An arginine sits in a loop of tRNA dimethylallyltransferase, between hydrophobic patches on the surrounding helices. That site was the target for a 75-residue minibinder. All structures and binding outcomes described here came from computation, not from measurement.

Target sequence: MQDDYTQQIHLICGSTGAGKTTYARELANKIGGVVFSIDEWMVSLFGEDAPESLSPAWIFPRVHRCEAQMWATALQLGRLGIPSILDFGFQRHEHRQRYAAFAKQAQLTIRLHVLDVDASVRWKRIEARNKEKGDTFHMEITRGMFDYIETTWELPGDDELVRTEQLPSN

Starting binder: MRREVDELIDALSDDELAELKVRLFGLYGEDINDFLLGMIKRPREGQSKAEKIRKSFPDLSSEEILEAVRAVKAR

Folding the sequences together gives this model.
Amino acid sequence: MQDDYTQQIHLICGSTGAGKTTYARELANKIGGVVFSIDEWMVSLFGEDAPESLSPAWIFPRVHRCEAQMWATALQLGRLGIPSILDFGFQRHEHRQRYAAFAKQAQLTIRLHVLDVDASVRWKRIEARNKEKGDTFHMEITRGMFDYIETTWELPGDDELVRTEQLPSN
Amino acid sequence: MRREVDELIDALSDDELAELKVRLFGLYGEDINDFLLGMIKRPREGQSKAEKIRKSFPDLSSEEILEAVRAVKAR
Repeated sequence: MQDDYTQQIHLICGSTGAGKTTYARELANKIGGVVFSIDEWMVSLFGEDAPESLSPAWIFPRVHRCEAQMWATALQLGRLGIPSILDFGFQRHEHRQRYAAFAKQAQLTIRLHVLDVDASVRWKRIEARNKEKGDTFHMEITRGMFDYIETTWELPGDDELVRTEQLPSN
Repeated sequence: MRREVDELIDALSDDELAELKVRLFGLYGEDINDFLLGMIKRPREGQSKAEKIRKSFPDLSSEEILEAVRAVKAR
């Protein structure tokens, strides 16, 4: 039926091409929340500094620092009654469980939003996006990349899915 | 084995090399977000693709890289 989205922390989960950015923005407008996007932060803060030979040792510590700062800000917002929408990819179960534990420790309510869009639809969106970019090689996602990412995508289980089970207000 | 793996890497097409990079990033247990896919550049010069892979992933063994190369070629 109708989701009320009263939770303080919202995780946006979906594989490549699922439309996470658009969904997050629309949700934020609906509930008066703030979006934190790992893609936006990494590009805005580090895109111009990215070395030609990208490495895990350069990339992942920066992702972790961005997430830590975004989470610290989300905690402040939560204490002010302002919801936060975390657009961090959340492709892996362990990543989602970490933020569920963080929210529990902070006594903040949490909701997982799953964009379970069919892979063929997502690939068509990526193809269209690739054609519209013209000569911007940095943004082209190849079929091989897409197929591999699909093998790493961990679809949330029923215990993680968005269900309208409200926390008791006792 | 290092030389044999490097020769296989050098023989990859630009698209196969990009897929290899994504697979190697995937070995680190982190999400593969869109920003990362956008930052992976295809080499256009004649520089050694194997040297670039080794520089980007200095902690991966030749065996780990070979497994990923084989997965790329199996497509």

The arginine, target R92, hydrogen-bonded to the backbone of a loop following the binder's second helix. Each round mutated the baseline, meaning the best design so far, and was judged against it.

## Round 1: F25W and E30G

Binder F25, in helix 2, lay against target L54, S55, P56, I59 and F60. Loop residue E30 touched target F60 and hydrogen-bonded to H64 and, through backbone, R92. Mutating both was predicted to weaken binding greatly. W25 lost target L54, and G30 made neither hydrogen bond. Either the bulkier ring or the flexible glycine could have been responsible.

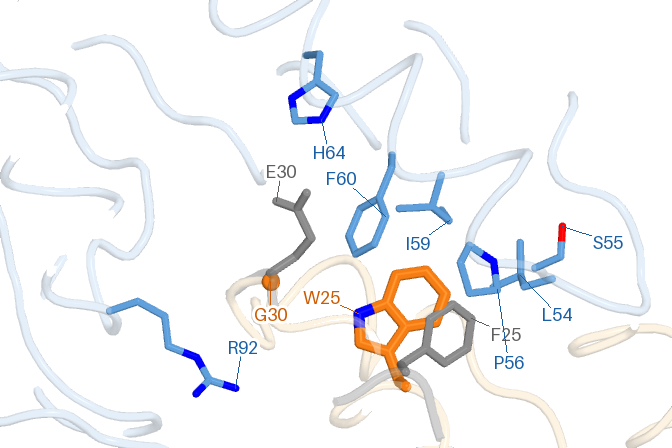
F25W and E30G near target P56, F60, H64 and R92, with old side chains gray, new ones orange and target residues blue. Here and below, any dashes link polar atoms that lie close in one sampled model; the text follows the consensus of the predictions, so the two can differ.

## Round 2: K55A

K55, in binder helix 4, rested against target S53. The alanine variant ranked worse. A55 hardly reached the serine, and binder F25 and D31 each lost some packing, so the long lysine may have helped seat the binder.

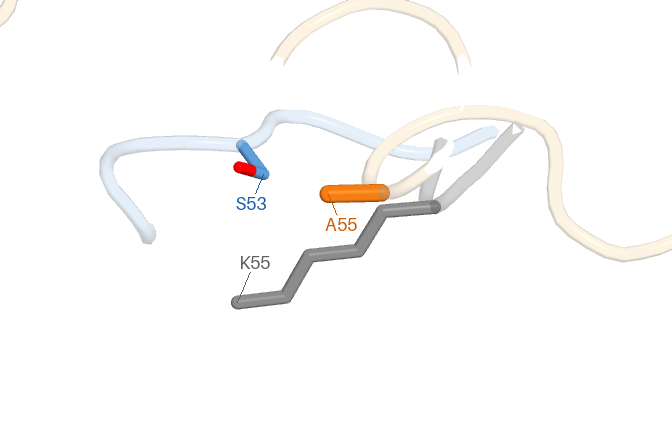
K55A beside target S53.

## Round 3: F25N and S56I

F25N replaced the ring covering the target's L54–F60 patch, while S56I altered a helix 4 serine hydrogen-bonded to the backbone of target L54. The result was far inferior by the score, and no reliable bound arrangement emerged. Losing both a hydrophobic contact and a hydroxyl was a plausible cause.

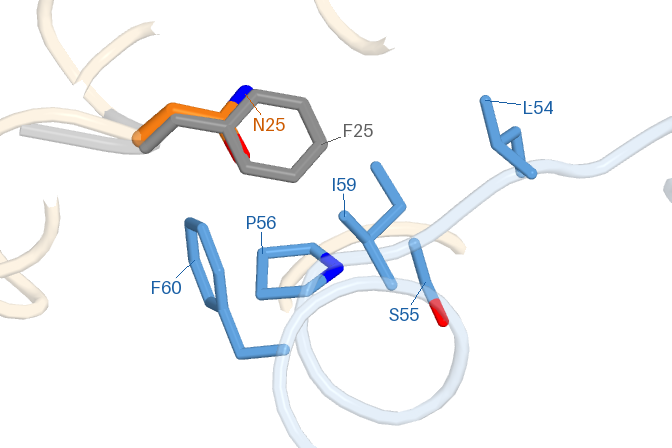
F25N with target L54, S55, P56, I59 and F60.

## Round 4: A18P

A18, in binder helix 2, only grazed target M145. With proline there, the design ranked about the same, and the baseline stood. P18 made equally little contact, and any strain from a proline in the helix did not show in the outcome.

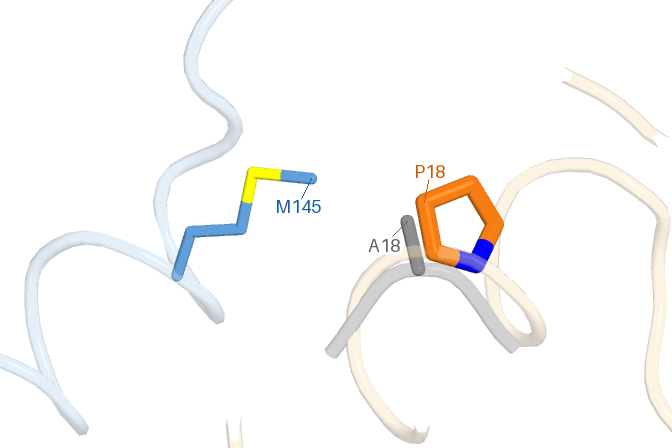
A18P next to target M145.

## Round 5: K41R and S62N

Neither K41, in a binder loop, nor S62, in helix 5, had a lasting contact with the target. Predicted binding was essentially unchanged by the pair, which was not kept. R41 reached target M145 without evident benefit, and N62 stayed clear of the interface.

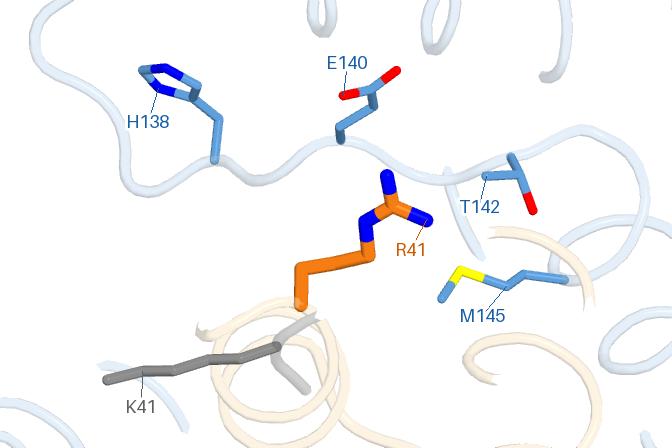
K41R near target H138, E140, T142 and M145.

## Round 6: R23N and I40T

R23, in binder helix 2, leaned on target Y148, and loop residue I40 brushed target L54. The double mutant was inferior by the score. N23 kept the tyrosine contact and added a backbone hydrogen bond to it, while T40 just skimmed target M145. Packing lost by binder D31 and rearranged around F35 may have outweighed the new bond.

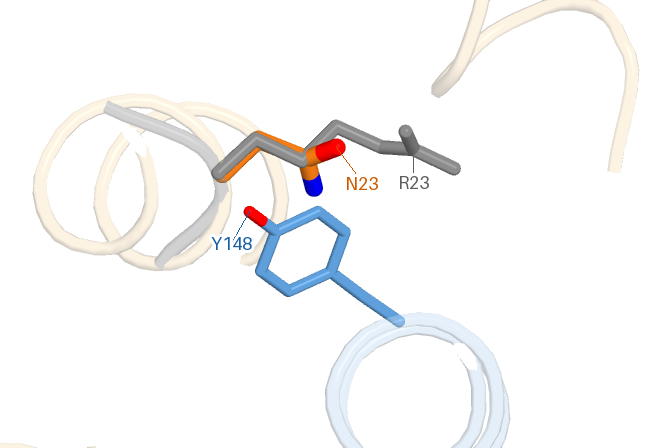
R23N against target Y148.

## Round 7: V22L and E30G

V22, in binder helix 2, packed against target M145 and Y148. Its mutation to leucine came with another removal of E30, the partner of target H64. This design ranked worse. L22 extended to target I149, but G30 again lacked the glutamate's hydrogen bonds. That loss was a likely cost, although the leucine's own effect remained unknown.

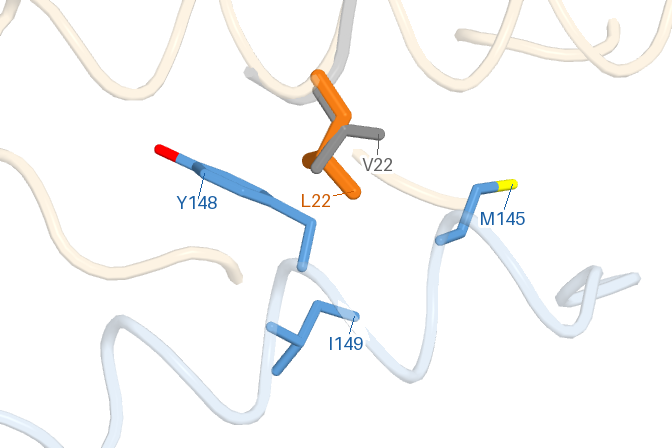
V22L among target M145, Y148 and I149.

## Round 8: N33H and M39V

Binder loop residue N33 lay loosely near target I38, D39 and Q91, and M39, in helix 3, made glancing contacts including target M42 and L54. Together the mutations were predicted to weaken binding. H33 settled against target I38 and V63, and V39 against L54 and F137, while binder D31 lost its packing on target F90. The contacts gave no clear explanation.

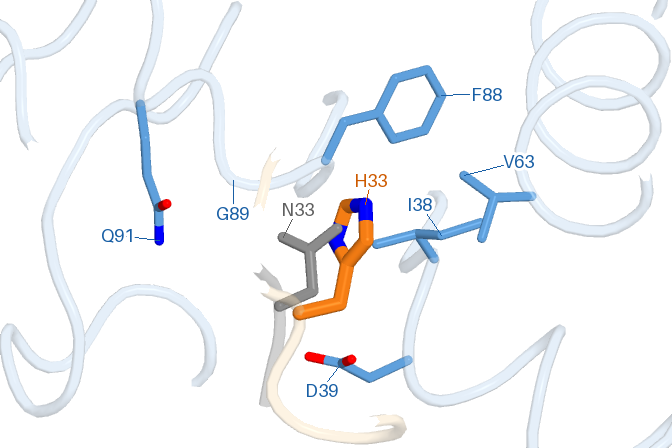
N33H near target I38, D39, V63 and Q91.

## Round 9: F25E and S56A

These mutations replaced the binder's ring on the L54–F60 patch and its hydroxyl bonded to target L54. The design ranked far worse. E25 scarcely met target P56 and F60, and A56 could not make the serine's bond. A charged carboxylate probably suited this greasy surface poorly, though the alanine may have shared the blame.

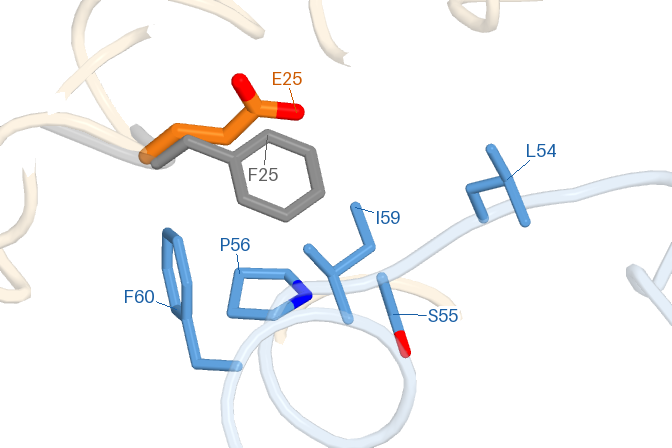
F25E facing target L54, P56, I59 and F60.

## Round 10: D31E and L37R

Binder loop residue D31 hydrogen-bonded to target H95 and to the backbone of F90, Q91 and R92. L37, in helix 3, touched target I141 and I149. By the score, the variant was inferior. E31 and R37 kept those partners, but binder E30 and I32 lost backbone bonds to target R92 and Q91. The longer acid may have displaced the loop, or the arginine's charge may have sat badly among isoleucines.

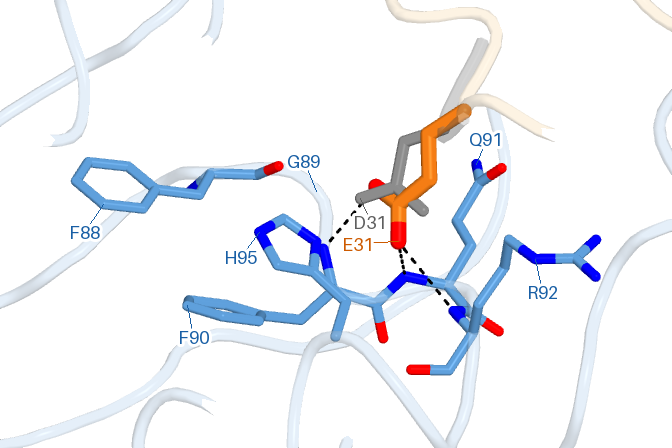
D31E with target F90, Q91, R92 and H95.

## Round 11: F35P and R42L

F35, in binder helix 3, contacted target D39, M42, I59 and V63, with a backbone hydrogen bond to D39. Binder loop residue R42 barely met target E140. The pair was predicted to strengthen binding and became the baseline. P35 packed on target I38, D39 and M42 without that bond, and binder M39 gained target M42, A50 and W58. L42 had no persistent contact. The repacking may have helped, or the leucine may have acted indirectly.

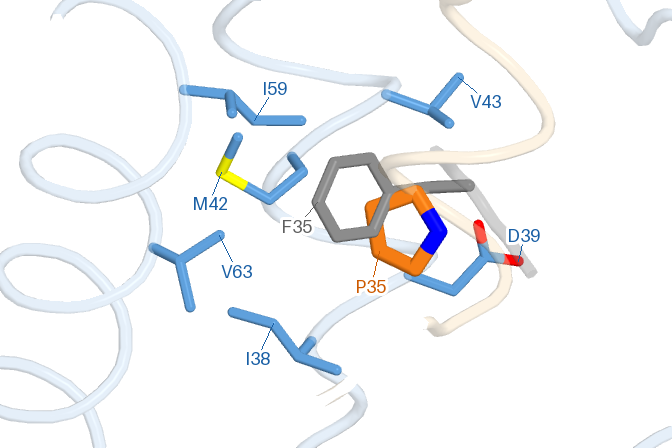
F35P among target I38, D39, M42, I59 and V63.

## Round 12: V22S

Here the binder valine lying on target M145 and Y148 was changed alone. Serine was predicted to weaken binding sharply. S22 hardly touched either residue, suggesting that this surface needed a nonpolar side chain large enough to cover it.

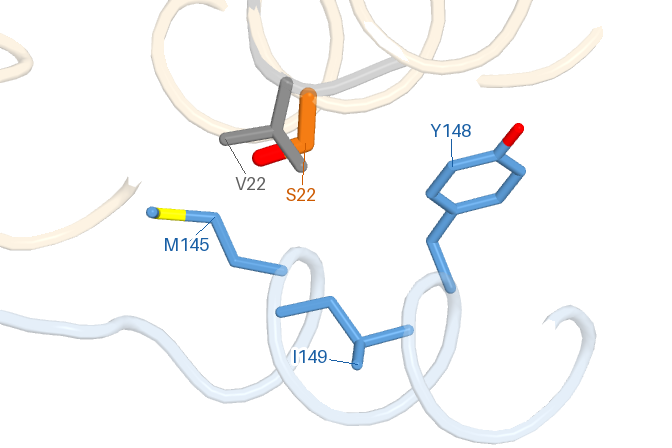
V22S near target M145, Y148 and I149.

## Round 13: F25W and D31E

Binder F25 now touched target L54, S55, P56 and F60, and D31 still bonded to the target's F90–R92 backbone and H95. Enlarging both gave a design that ranked far worse. E31 preserved the bonds, while W25 shifted onto target I59 and F60, leaving L54, S55 and P56. Both sites may have been sensitive to size, but neither mutation was tested alone.

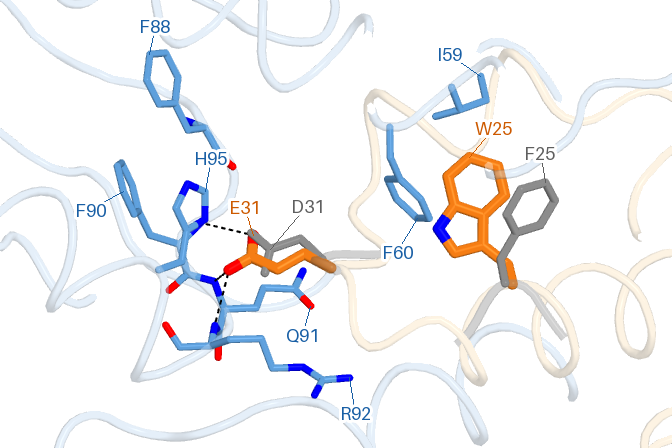
D31E and F25W with target I59, F60, Q91, R92 and H95.

## Round 14: A18P and P35F

Binder A18 now rested on target M139, and P35 on target I38, D39 and M42. The combination proved superior by the score and was carried forward. P18 kept the methionine contact, and the restored F35 regained target I59, V63 and the backbone bond to D39. Since A18P had been neutral in an earlier background, phenylalanine was the likelier contributor. That hinted, without proof, that R42L had driven the gain in round 11.

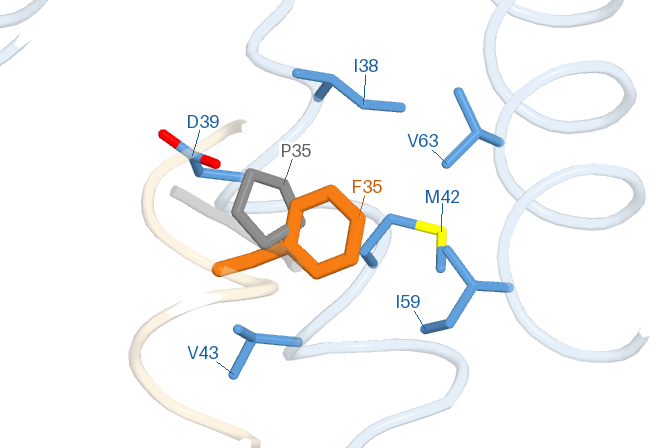
P35F among target D39, M42, I59 and V63.

## Round 15: E30V and F35Y

E30V altered the binder's partner for target H64, and F35Y added a hydroxyl to the ring beside target M42, I59 and V63. The new design ranked worse. V30 kept target F60 and the backbone bond to R92 but lost H64, while Y35 held the ring's contacts and added I38. The missing histidine bond fitted the results with E30G, although a hydroxyl in hydrophobic surroundings could also have been costly.

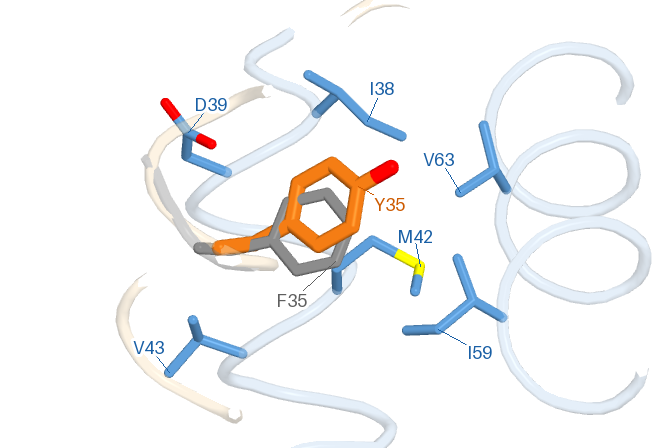
F35Y among target I38, D39, M42, I59 and V63.

## Round 16: P18L

The proline in binder helix 2 lay against target M139. Leucine in its place was predicted to strengthen binding and was kept. L18 reached both target M139 and M145, probably covering the methionines better than proline or alanine while restoring a backbone NH to the helix.

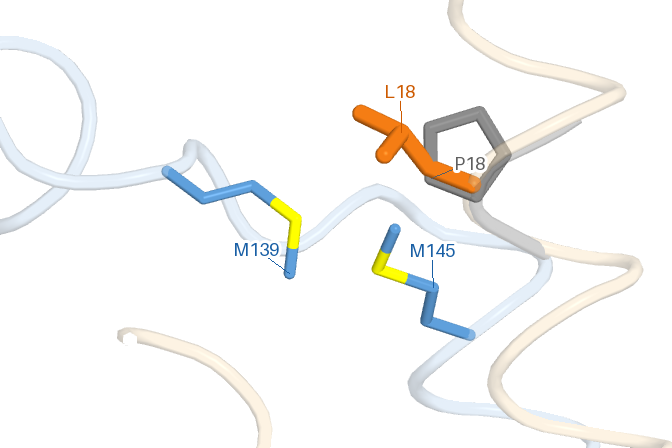
P18L with target M139 and M145.

## What the predictions favored

The best design overall came from round 16. It differed from the start only by A18L and R42L, ranked far better, and had a confidently predicted interface.

Final binder: MRREVDELIDALSDDELLELKVRLFGLYGEDINDFLLGMIKLPREGQSKAEKIRKSFPDLSSEEILEAVRAVKAR

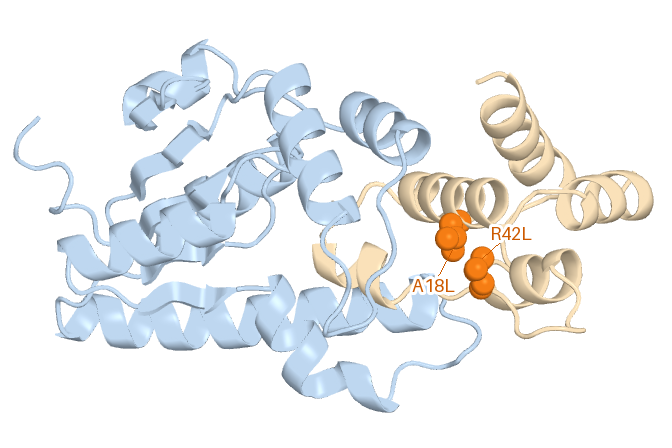
The final complex, with the target pale blue, the binder pale orange and side chains that differ from the start as orange spheres.

The predictions favored a polar binder loop flanked by hydrophobic contacts. In the loop, they preferred D31 against the target's F90–R92 backbone and H95, and E30 against H64. On one flank, binder L18 and V22 covered target M139, M145 and Y148, with L37 on I141 and I149. On the other, they favored phenylalanine at binder position 25 on the L54–F60 patch and at 35 against target M42, I59 and V63, supported by K55 and S56 along target S53 and L54.

The clearest things to avoid were serine at binder position 22 and alanine at 55, each tested alone. Designs that replaced F25, lengthened D31 or removed the E30 carboxylate also consistently ranked worse, though always alongside another mutation. Added contacts alone did not ensure stronger predicted binding, and the best design kept the loop's hydrogen bonds while extending its cover of the target's methionines.